Side-chain swaps in a minibinder against a Selenomonadales PIN-domain protein

The target is a predicted nucleic acid-binding protein from Selenomonadales that contains a PIN domain.

Target sequence, possibly a single domain: MKIIDANVILRYLTNDVPDQAKRVEKLLEKVEAGDEDVFLPDIILADIIWILEGYYKQPRERIRDWITTLLSLRGLKFSDKNIALDALDIYVDKGIDWSDAFTASQMINRGIAEIYSFDKHFDRIANITRVEPLGDQA

Starting binder: SEDDDYEPFDERFRKAALKALILMRRLIRIQNADDPDDEEEAEELEEELEEALSKLRRRKREREERRERLRRRRA

Predicted starting complex, target first:
């Protein structure tokens, strides 16, 4: 099993270096067939999403579709695909940055209801309570 | 129960997802080539992509329903 880096996925999607994109296409065919196993780390997925949104200007609904299809490949392994799928819906539906959406999904999945944060974006998420450090002013 | 918990996708979902991925990639290739002669092909691919995504979203909904049913049996 090998790690797959963000630039390998992005090379395939953007075709900015056609020879390398073609080689990645062959790799992903093997991954889909279950003939090759690759692991996609959480932080690399975050890089992919950040670059697709910020540099390639893709709408979040399209990003959700791309990541969902990547996670569906038989030989592509991830820490918890259900957490990622739920986070993609939060990311799209609540308009919250990926790291926060993924954190919220982890919290919900693990039954953790409270987060210390100054980021009011967490207030958009049902079943999560945002707590500001030292919120009471005595 | 079976070990489907680590692989949340069934075969029909994977088939629909692979088709969508191929179409999305073809569309990006055309857009990056910046070839005005490809405009009609891009429109056809966008239409085909939306059909594939519709199937993918339906399979995702079926997955959510199955996942919720399993949680209820364990509760």
């Amino acid at each position: 099993m090998k790690i797959i880096d963000a630039n390998v996925i992005l090379r395939y999607l953007t075709n900015d270096v056609p020879d390398q994109a073609k080689r990645v296409e062959k790799l992903l065919e093997k991954v889909e067939a279950g003939d090759e196993d690759v692991f996609l780390p959480d932080i690399i997925l975050a890089d992919i999403i950040w670059i697709l949104e910020g540099y390639y200007k893709q709408p979040r609904e399209r990003i959700r579709d791309w990541i969902t299809t990547l996670l569906s490949l038989r030989g592509l392994k991830f820490s918890d695909k259900n957490i990622a799928l739920d986070a993609l819906d939060i990311y799209v539906d609540k308009g919250i940055d990926w790291s926060d959406a993924f954190t919220a999904s982890q919290m919900i999945n693990r039954g953790i209801a409270e987060i210390y944060s100054f980021d009011k974006h967490f207030d958009r998420i049902a079943n999560i309570t945002r707590v500001e450090p030292l919120g009471d002013q005595a | 129960s079976e070990d489907d918990d680590y692989e949340p996708f069934d075969e029909r979902f994977r088939k629909a997802a692979l088709k969508a991925l191929i179409l999305m990639r073809r569309l990006i290739r055309i857009q990056n080539a910046d070839d005005p002669d490809d405009e009609e092909e891009a429109e056809e691919l966008e239409e085909e992509l939306e059909e594939a995504l519709s199937k993918l979203r339906r399979r995702k909904r079926e997955r959510e329903e199955r996942r919720e049913r399993l949680r209820r049996r364990r509760a």

All structures and effects on binding described here are computed predictions, not measurements.

Round 1. The starting binder, as the current lead, takes two swaps: leucine 27 to aspartate in helix 1 and arginine 57 to methionine in helix 2. Leu27 only grazes target Arg62, while Arg57 forms a salt bridge with target Asp65. The variant probably binds less strongly, according to the prediction, and is dropped. It has no reliable pose. Methionine cannot pair with Asp65, but a new charge at position 27 could equally be responsible.

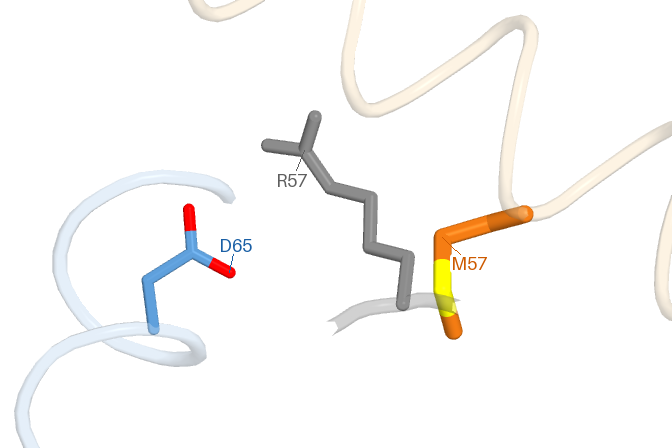
Arginine 57 to methionine near target Asp65, overlaid on the earlier pose, with the old side chain gray, the new one orange and target residues blue. The close-ups each come from a single predicted structure, whose polar contacts are dashed; the discussion ignores those that don't recur across predictions.

Round 2. In binder helix 1, phenylalanine 9 goes to tyrosine and methionine 24 to glutamine. Phe9 rests against target Leu71, Ser72 and Leu85, and Met24 against target Asp65 and Trp66. The pair appears detrimental to predicted binding and is not kept. No dependable placement emerges. Both swaps add polar groups at partly hydrophobic sites, which may make burial more costly.

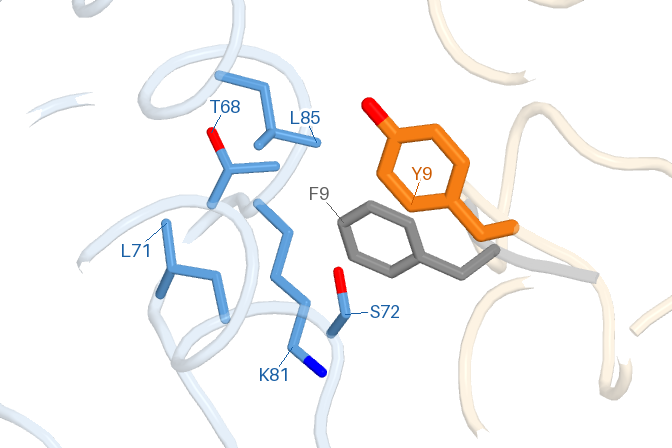
Phenylalanine 9 to tyrosine, with target Leu71, Ser72 and Leu85.

Round 3. Phenylalanine 9 to tyrosine is now paired with alanine 17 to leucine, also in binder helix 1. Phe9 occupies the patch by target Leu71 and Leu85, and Ala17 sits against target Thr69. The predicted binding outlook is likely negative, so the current lead stays. The complex is too uncertain to read. Leucine may be too large beside Thr69, though the tyrosine could also explain the result.

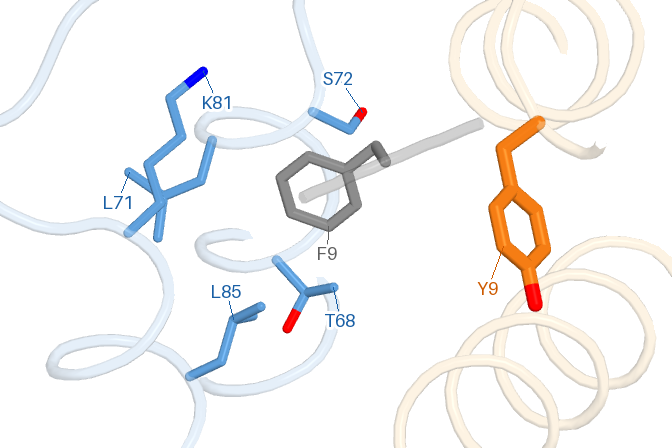
Phenylalanine 9 to tyrosine, overlaid on the earlier pose near target Leu71, Ser72 and Leu85.

Round 4. The binder swaps are alanine 17 to tyrosine in helix 1 and lysine 60 to histidine in helix 2. Ala17 touches target Thr69, and Lys60 makes a salt bridge with target Asp89. This variant is expected to bind less strongly and is set aside. Its position on the target is unresolved. A ring at 17 may crowd the interface, while histidine, shorter and mostly neutral, is a poor substitute for lysine in an ion pair.

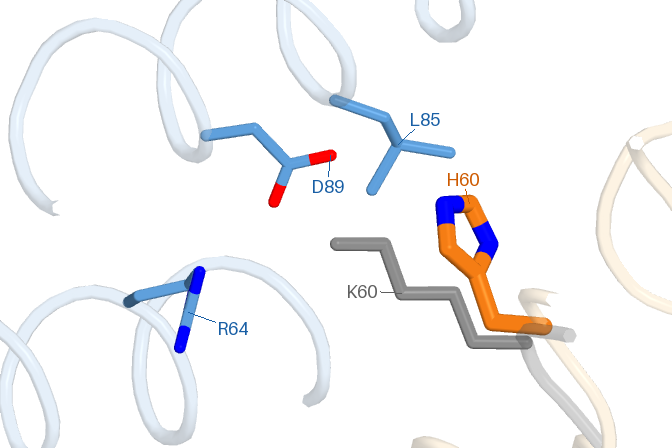
Lysine 60 to histidine, with target Arg64, Leu85 and Asp89.

Round 5. Binder phenylalanine 9 goes to leucine, and arginine 67 in helix 2 also goes to leucine. Phe9 contacts target Leu71, Ser72 and Leu85, while Arg67 lies along target Asn82 and pairs with Asp86. The swaps appear detrimental to modelled binding and are discarded. No trustworthy pose results. Losing either the aromatic surface at 9 or the charge facing Asp86 could account for this.

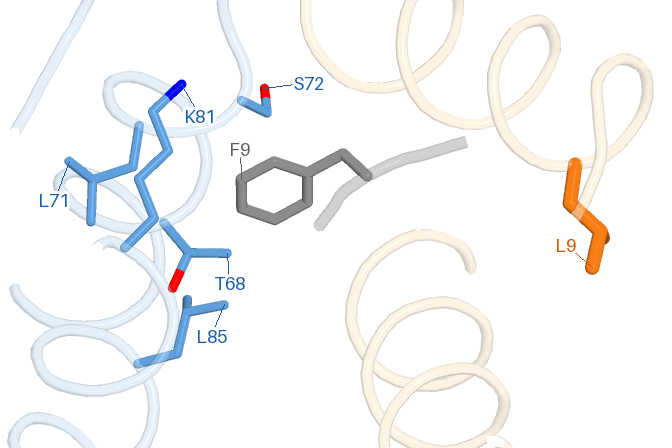
Phenylalanine 9 to leucine, overlaid on the earlier pose near target Leu71, Ser72 and Leu85.

Round 6. In the binder's N-terminal loop, glutamate 7 goes to tyrosine and proline 8 to glutamate. Both original residues meet target Lys81, Glu7 through a salt bridge and Pro8 through packing. The computed outlook for binding is likely negative, and neither swap is retained. The docking is uncertain. Moving the charge may break the ion pair, and removing proline may loosen the approach to helix 1.

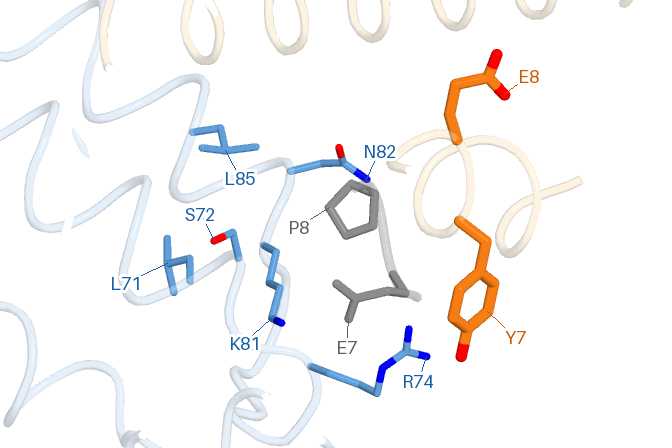
Glutamate 7 to tyrosine and proline 8 to glutamate, overlaid on the earlier pose around target Lys81.

Round 7. The binder takes arginine 14 to lysine in helix 1 and glutamate 50 to arginine in helix 2. Arg14 leans on target Ser72 and Arg74, close to the latter's like charge, while Glu50 has no consistent partner. The prediction is that this variant probably binds less strongly, and it is dropped. It settles into no clear pose. Lysine would preserve any repulsion from Arg74, but the earlier contacts do not explain the decline.

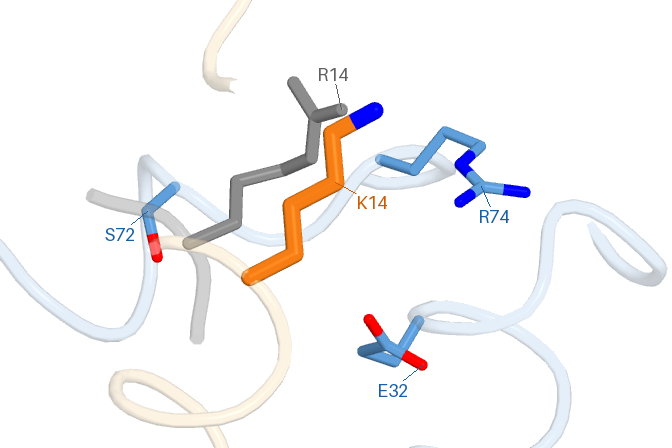
Arginine 14 to lysine, with target Glu32, Ser72 and Arg74.

Round 8. In binder helix 2, glutamate 50 goes to tyrosine and leucine 56 to aspartate. Glu50 makes no lasting target contact, and Leu56 just brushes target Thr69. The combination appears detrimental to computed binding, leaving the current lead in place. New contacts cannot be assigned. Aspartate is a poor helix former and is costly to bury, so it may disturb the binder itself.

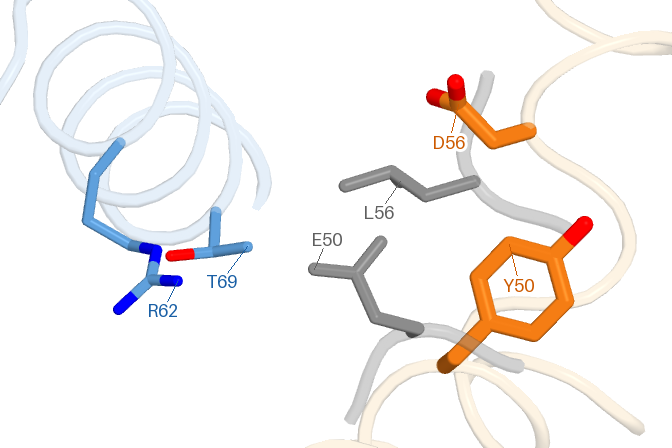
Leucine 56 to aspartate and glutamate 50 to tyrosine, overlaid on the earlier pose near target Arg62 and Thr69.

Round 9. Neighbors in binder helix 1 exchange identities, alanine 20 to leucine and leucine 21 to alanine. Ala20 lightly touches target Thr69, and Leu21 rests on target Tyr12. The predicted binding outlook is likely negative, and the exchange is not kept. No convincing arrangement is found. Shifting the bulk around the helix may leave a gap at 21 and crowding at 20.

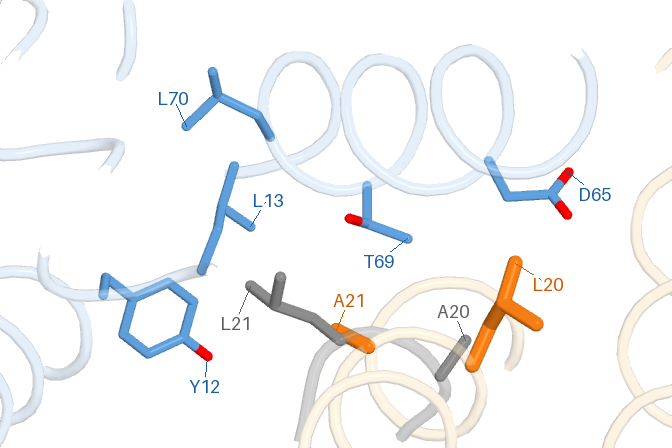
Leucine 21 to alanine and alanine 20 to leucine, with target Tyr12, Leu13 and Thr69.

Round 10. In binder helix 1, arginine 14 goes to histidine and arginine 25 to threonine. Arg14 lies against target Ser72 and the like-charged Arg74. Arg25 contacts target Tyr12, hydrogen-bonds to its backbone and pairs with target Glu25. The variant is predicted to bind more strongly and becomes the current lead. His14 hydrogen-bonds to the Ser72 backbone and stays against Arg74, while Thr25 nestles by target Tyr12 and Leu13 and hydrogen-bonds to Trp66. Binder Arg29 takes over the Tyr12 backbone bond and binder Gln31 bonds to target Gln58, although Ala17 and Leu21 lose their starting contacts. Reduced repulsion at 14 and a closer fit at 25 are both plausible causes.

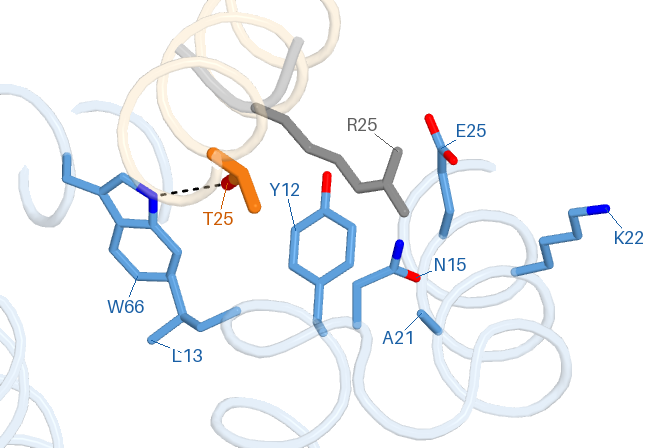
Arginine 25 to threonine, with target Tyr12, Leu13, Glu25 and Trp66.

Round 11. Binder methionine 24 goes to tyrosine and arginine 29 to leucine, both in helix 1. Met24 now lies among target Arg62, Asp65, Trp66 and Thr69. Arg29 touches target Asn15 and hydrogen-bonds to the backbone of Tyr12 and Leu13. The swaps appear strongly detrimental to predicted binding and are discarded. The pose becomes unreliable. A rigid ring may not fit where flexible methionine does, and a leucine side chain cannot supply arginine's hydrogen bonds.

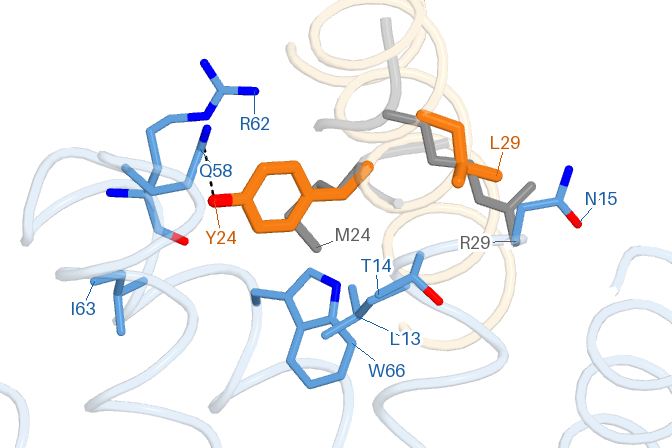
Methionine 24 to tyrosine and arginine 29 to leucine, with target Leu13, Asn15, Arg62 and Trp66.

Round 12. The binder swaps are aspartate 5 to leucine in the N-terminal loop and threonine 25 to valine. Asp5 has no regular partner, while Thr25 contacts target Tyr12 and Leu13 and hydrogen-bonds to Trp66. The modelled binding outlook is likely negative, so the current lead stands. No placement is well supported. Valine has threonine's shape without its hydroxyl, which points to the lost hydrogen bond, although the loop swap may contribute.

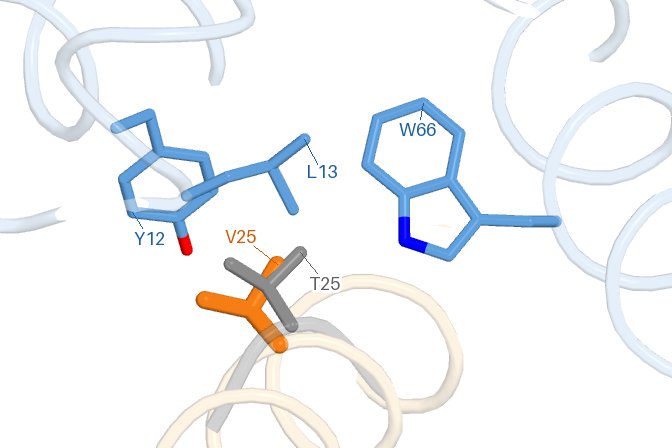
Threonine 25 to valine, with target Tyr12, Leu13 and Trp66.

Round 13. Binder aspartate 3, in the loop, goes to proline, and leucine 53, in helix 2, to lysine. Asp3 skims target Asn82, and Leu53 sits against target Asp65. The variant is expected to bind far less strongly and is dropped. Its docking is unresolved. Lysine might in principle pair with Asp65, but the result suggests that nonpolar packing matters more here, unless the proline is responsible.

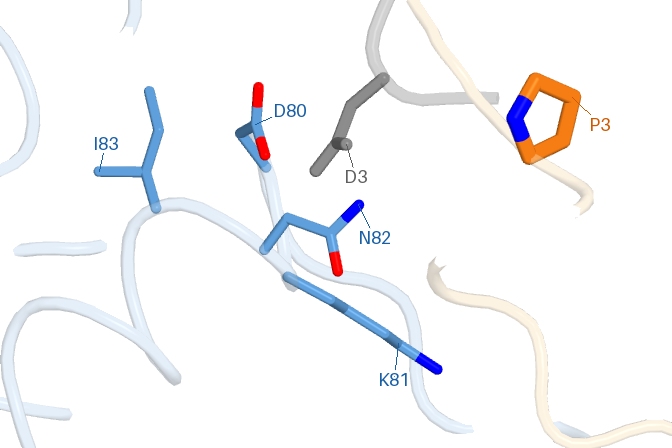
Aspartate 3 to proline, overlaid on the earlier pose near target Lys81 and Asn82.

Round 14. In binder helix 1, phenylalanine 13 goes to methionine and threonine 25 to isoleucine. Phe13 covers target Ser72, and Thr25 sits by target Tyr12 and Leu13, bonded to Trp66. The pair appears highly detrimental to computed binding and is not retained. No credible pose remains. Isoleucine, like valine, lacks a hydrogen-bonding side chain, and losing the flat ring at 13 may add to the cost.

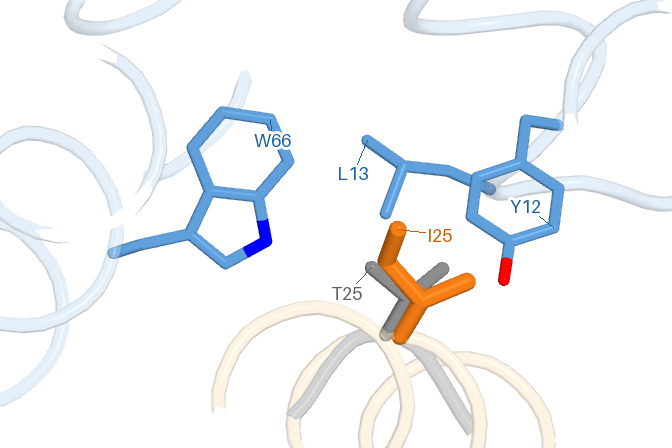
Threonine 25 to isoleucine, with target Tyr12, Leu13 and Trp66.

Round 15. The binder takes leucine 18 to alanine in helix 1 and arginine 57 to tyrosine in helix 2. Leu18 contacts target Leu28, Glu29 and Glu32, while Arg57 by now only brushes target Asp65. The predicted binding outlook is likely positive, and this variant becomes the current lead. The pose shifts, with Ala18 still against Glu32 and Tyr57 lying on target Thr68 and Leu85. Binder Leu21 leaves target Trp66 for Leu28 and Glu32, Ala17 meets target Ser72, and His14 loses its backbone bond. The smaller residue may let helix 1 reseat while the ring adds packing, but the two effects cannot be separated.

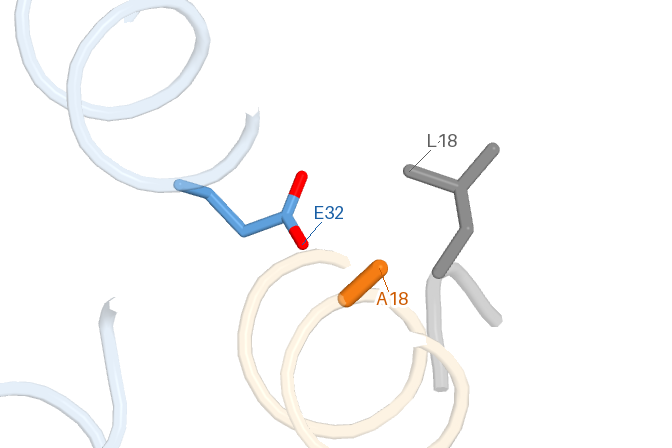
Leucine 18 to alanine beside target Glu32, with the old binder overlaid on the new pose.

Round 16. In binder helix 2, glutamate 46 goes to alanine and leucine 53 to valine. Glu46 forms a salt bridge with target Arg62, and Leu53 spans target Asp65, Thr68 and Thr69. By prediction, the variant probably binds much less strongly, and it is set aside. Its contacts cannot be read with confidence. Valine is shorter and less suited to a helix than leucine, and the lost ion pair may also count.

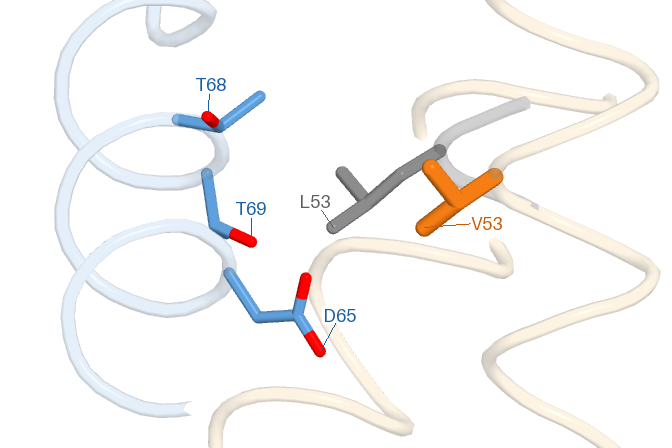
Leucine 53 to valine, overlaid on the earlier pose near target Asp65, Thr68 and Thr69.

Round 17. Binder alanine 17 goes to glycine in helix 1, and glutamate 64 to arginine in helix 2. Ala17 rests on target Ser72, and Glu64 has no stable partner, though it lay near the like-charged target Asp86 at the start. The swaps appear beneficial to predicted binding and are both kept. The pose moves again, with Arg64 forming salt bridges to target Asp86 and Asp89 and Gly17 just grazing target Thr69 and Ser72. Binder His14 regains its backbone bond, Phe13 reaches target Leu85, and Glu46 parts from target Arg62. Charge reversal plausibly suits this acidic patch, while glycine may permit a closer approach.

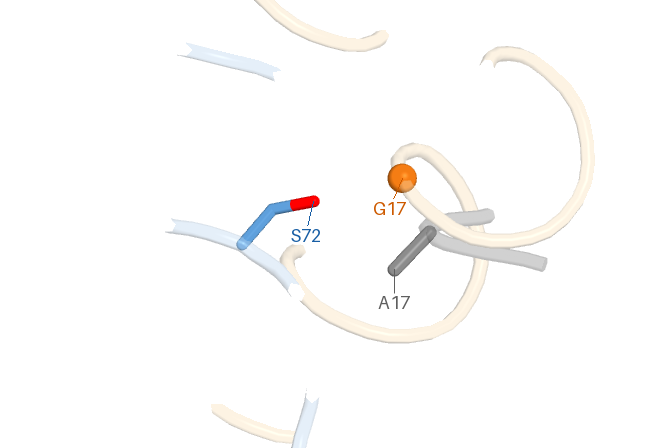
Alanine 17 to glycine beside target Ser72.

The round 17 design is the best overall, with a confidently modelled interface and far better predicted binding than the start. It carries His14, Gly17, Ala18, Thr25, Tyr57 and Arg64.

Final binder: SEDDDYEPFDERFHKAGAKALILMTRLIRIQNADDPDDEEEAEELEEELEEALSKLYRRKRERRERRERLRRRRA

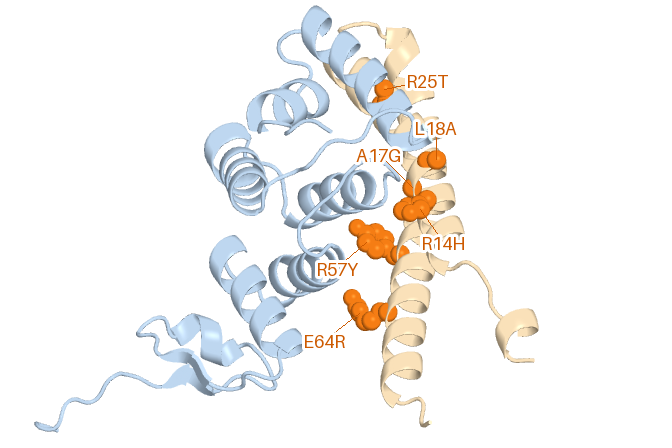
The final complex, with the target pale blue, the binder pale orange and the side chains that differ from the start as orange spheres.

Along binder helix 1, the predictions favor hydrophobic Phe13 at target Ser72 and Leu85, Leu21 at target Leu28 and Leu73, and Met24 and Ile28 around target Tyr12. Small residues at binder positions 17 and 18 seem to suit this close fit. Binder position 25 appears to want a small hydrogen-bonding side chain, with threonine finally bonding to target Tyr12. Near target Arg74, the favored binder has acidic Glu11 and largely neutral His14, while its Arg29 pairs with target Glu25.

Along binder helix 2, the predictions favor leucines at 53 and 56 and tyrosine at 57 over target Asp65, Thr68 and Thr69. Basic side chains at binder positions 60, 63, 64 and 67 complement target Asn82, Asp86 and Asp89.

The predictions disfavor variants with bulk at binder position 17, a purely hydrophobic residue at 25, or the tested replacements for Met24, Leu53 and Phe9, although Phe9 is not among the final contacts. Because every swap comes paired with another, each of these preferences remains an inference.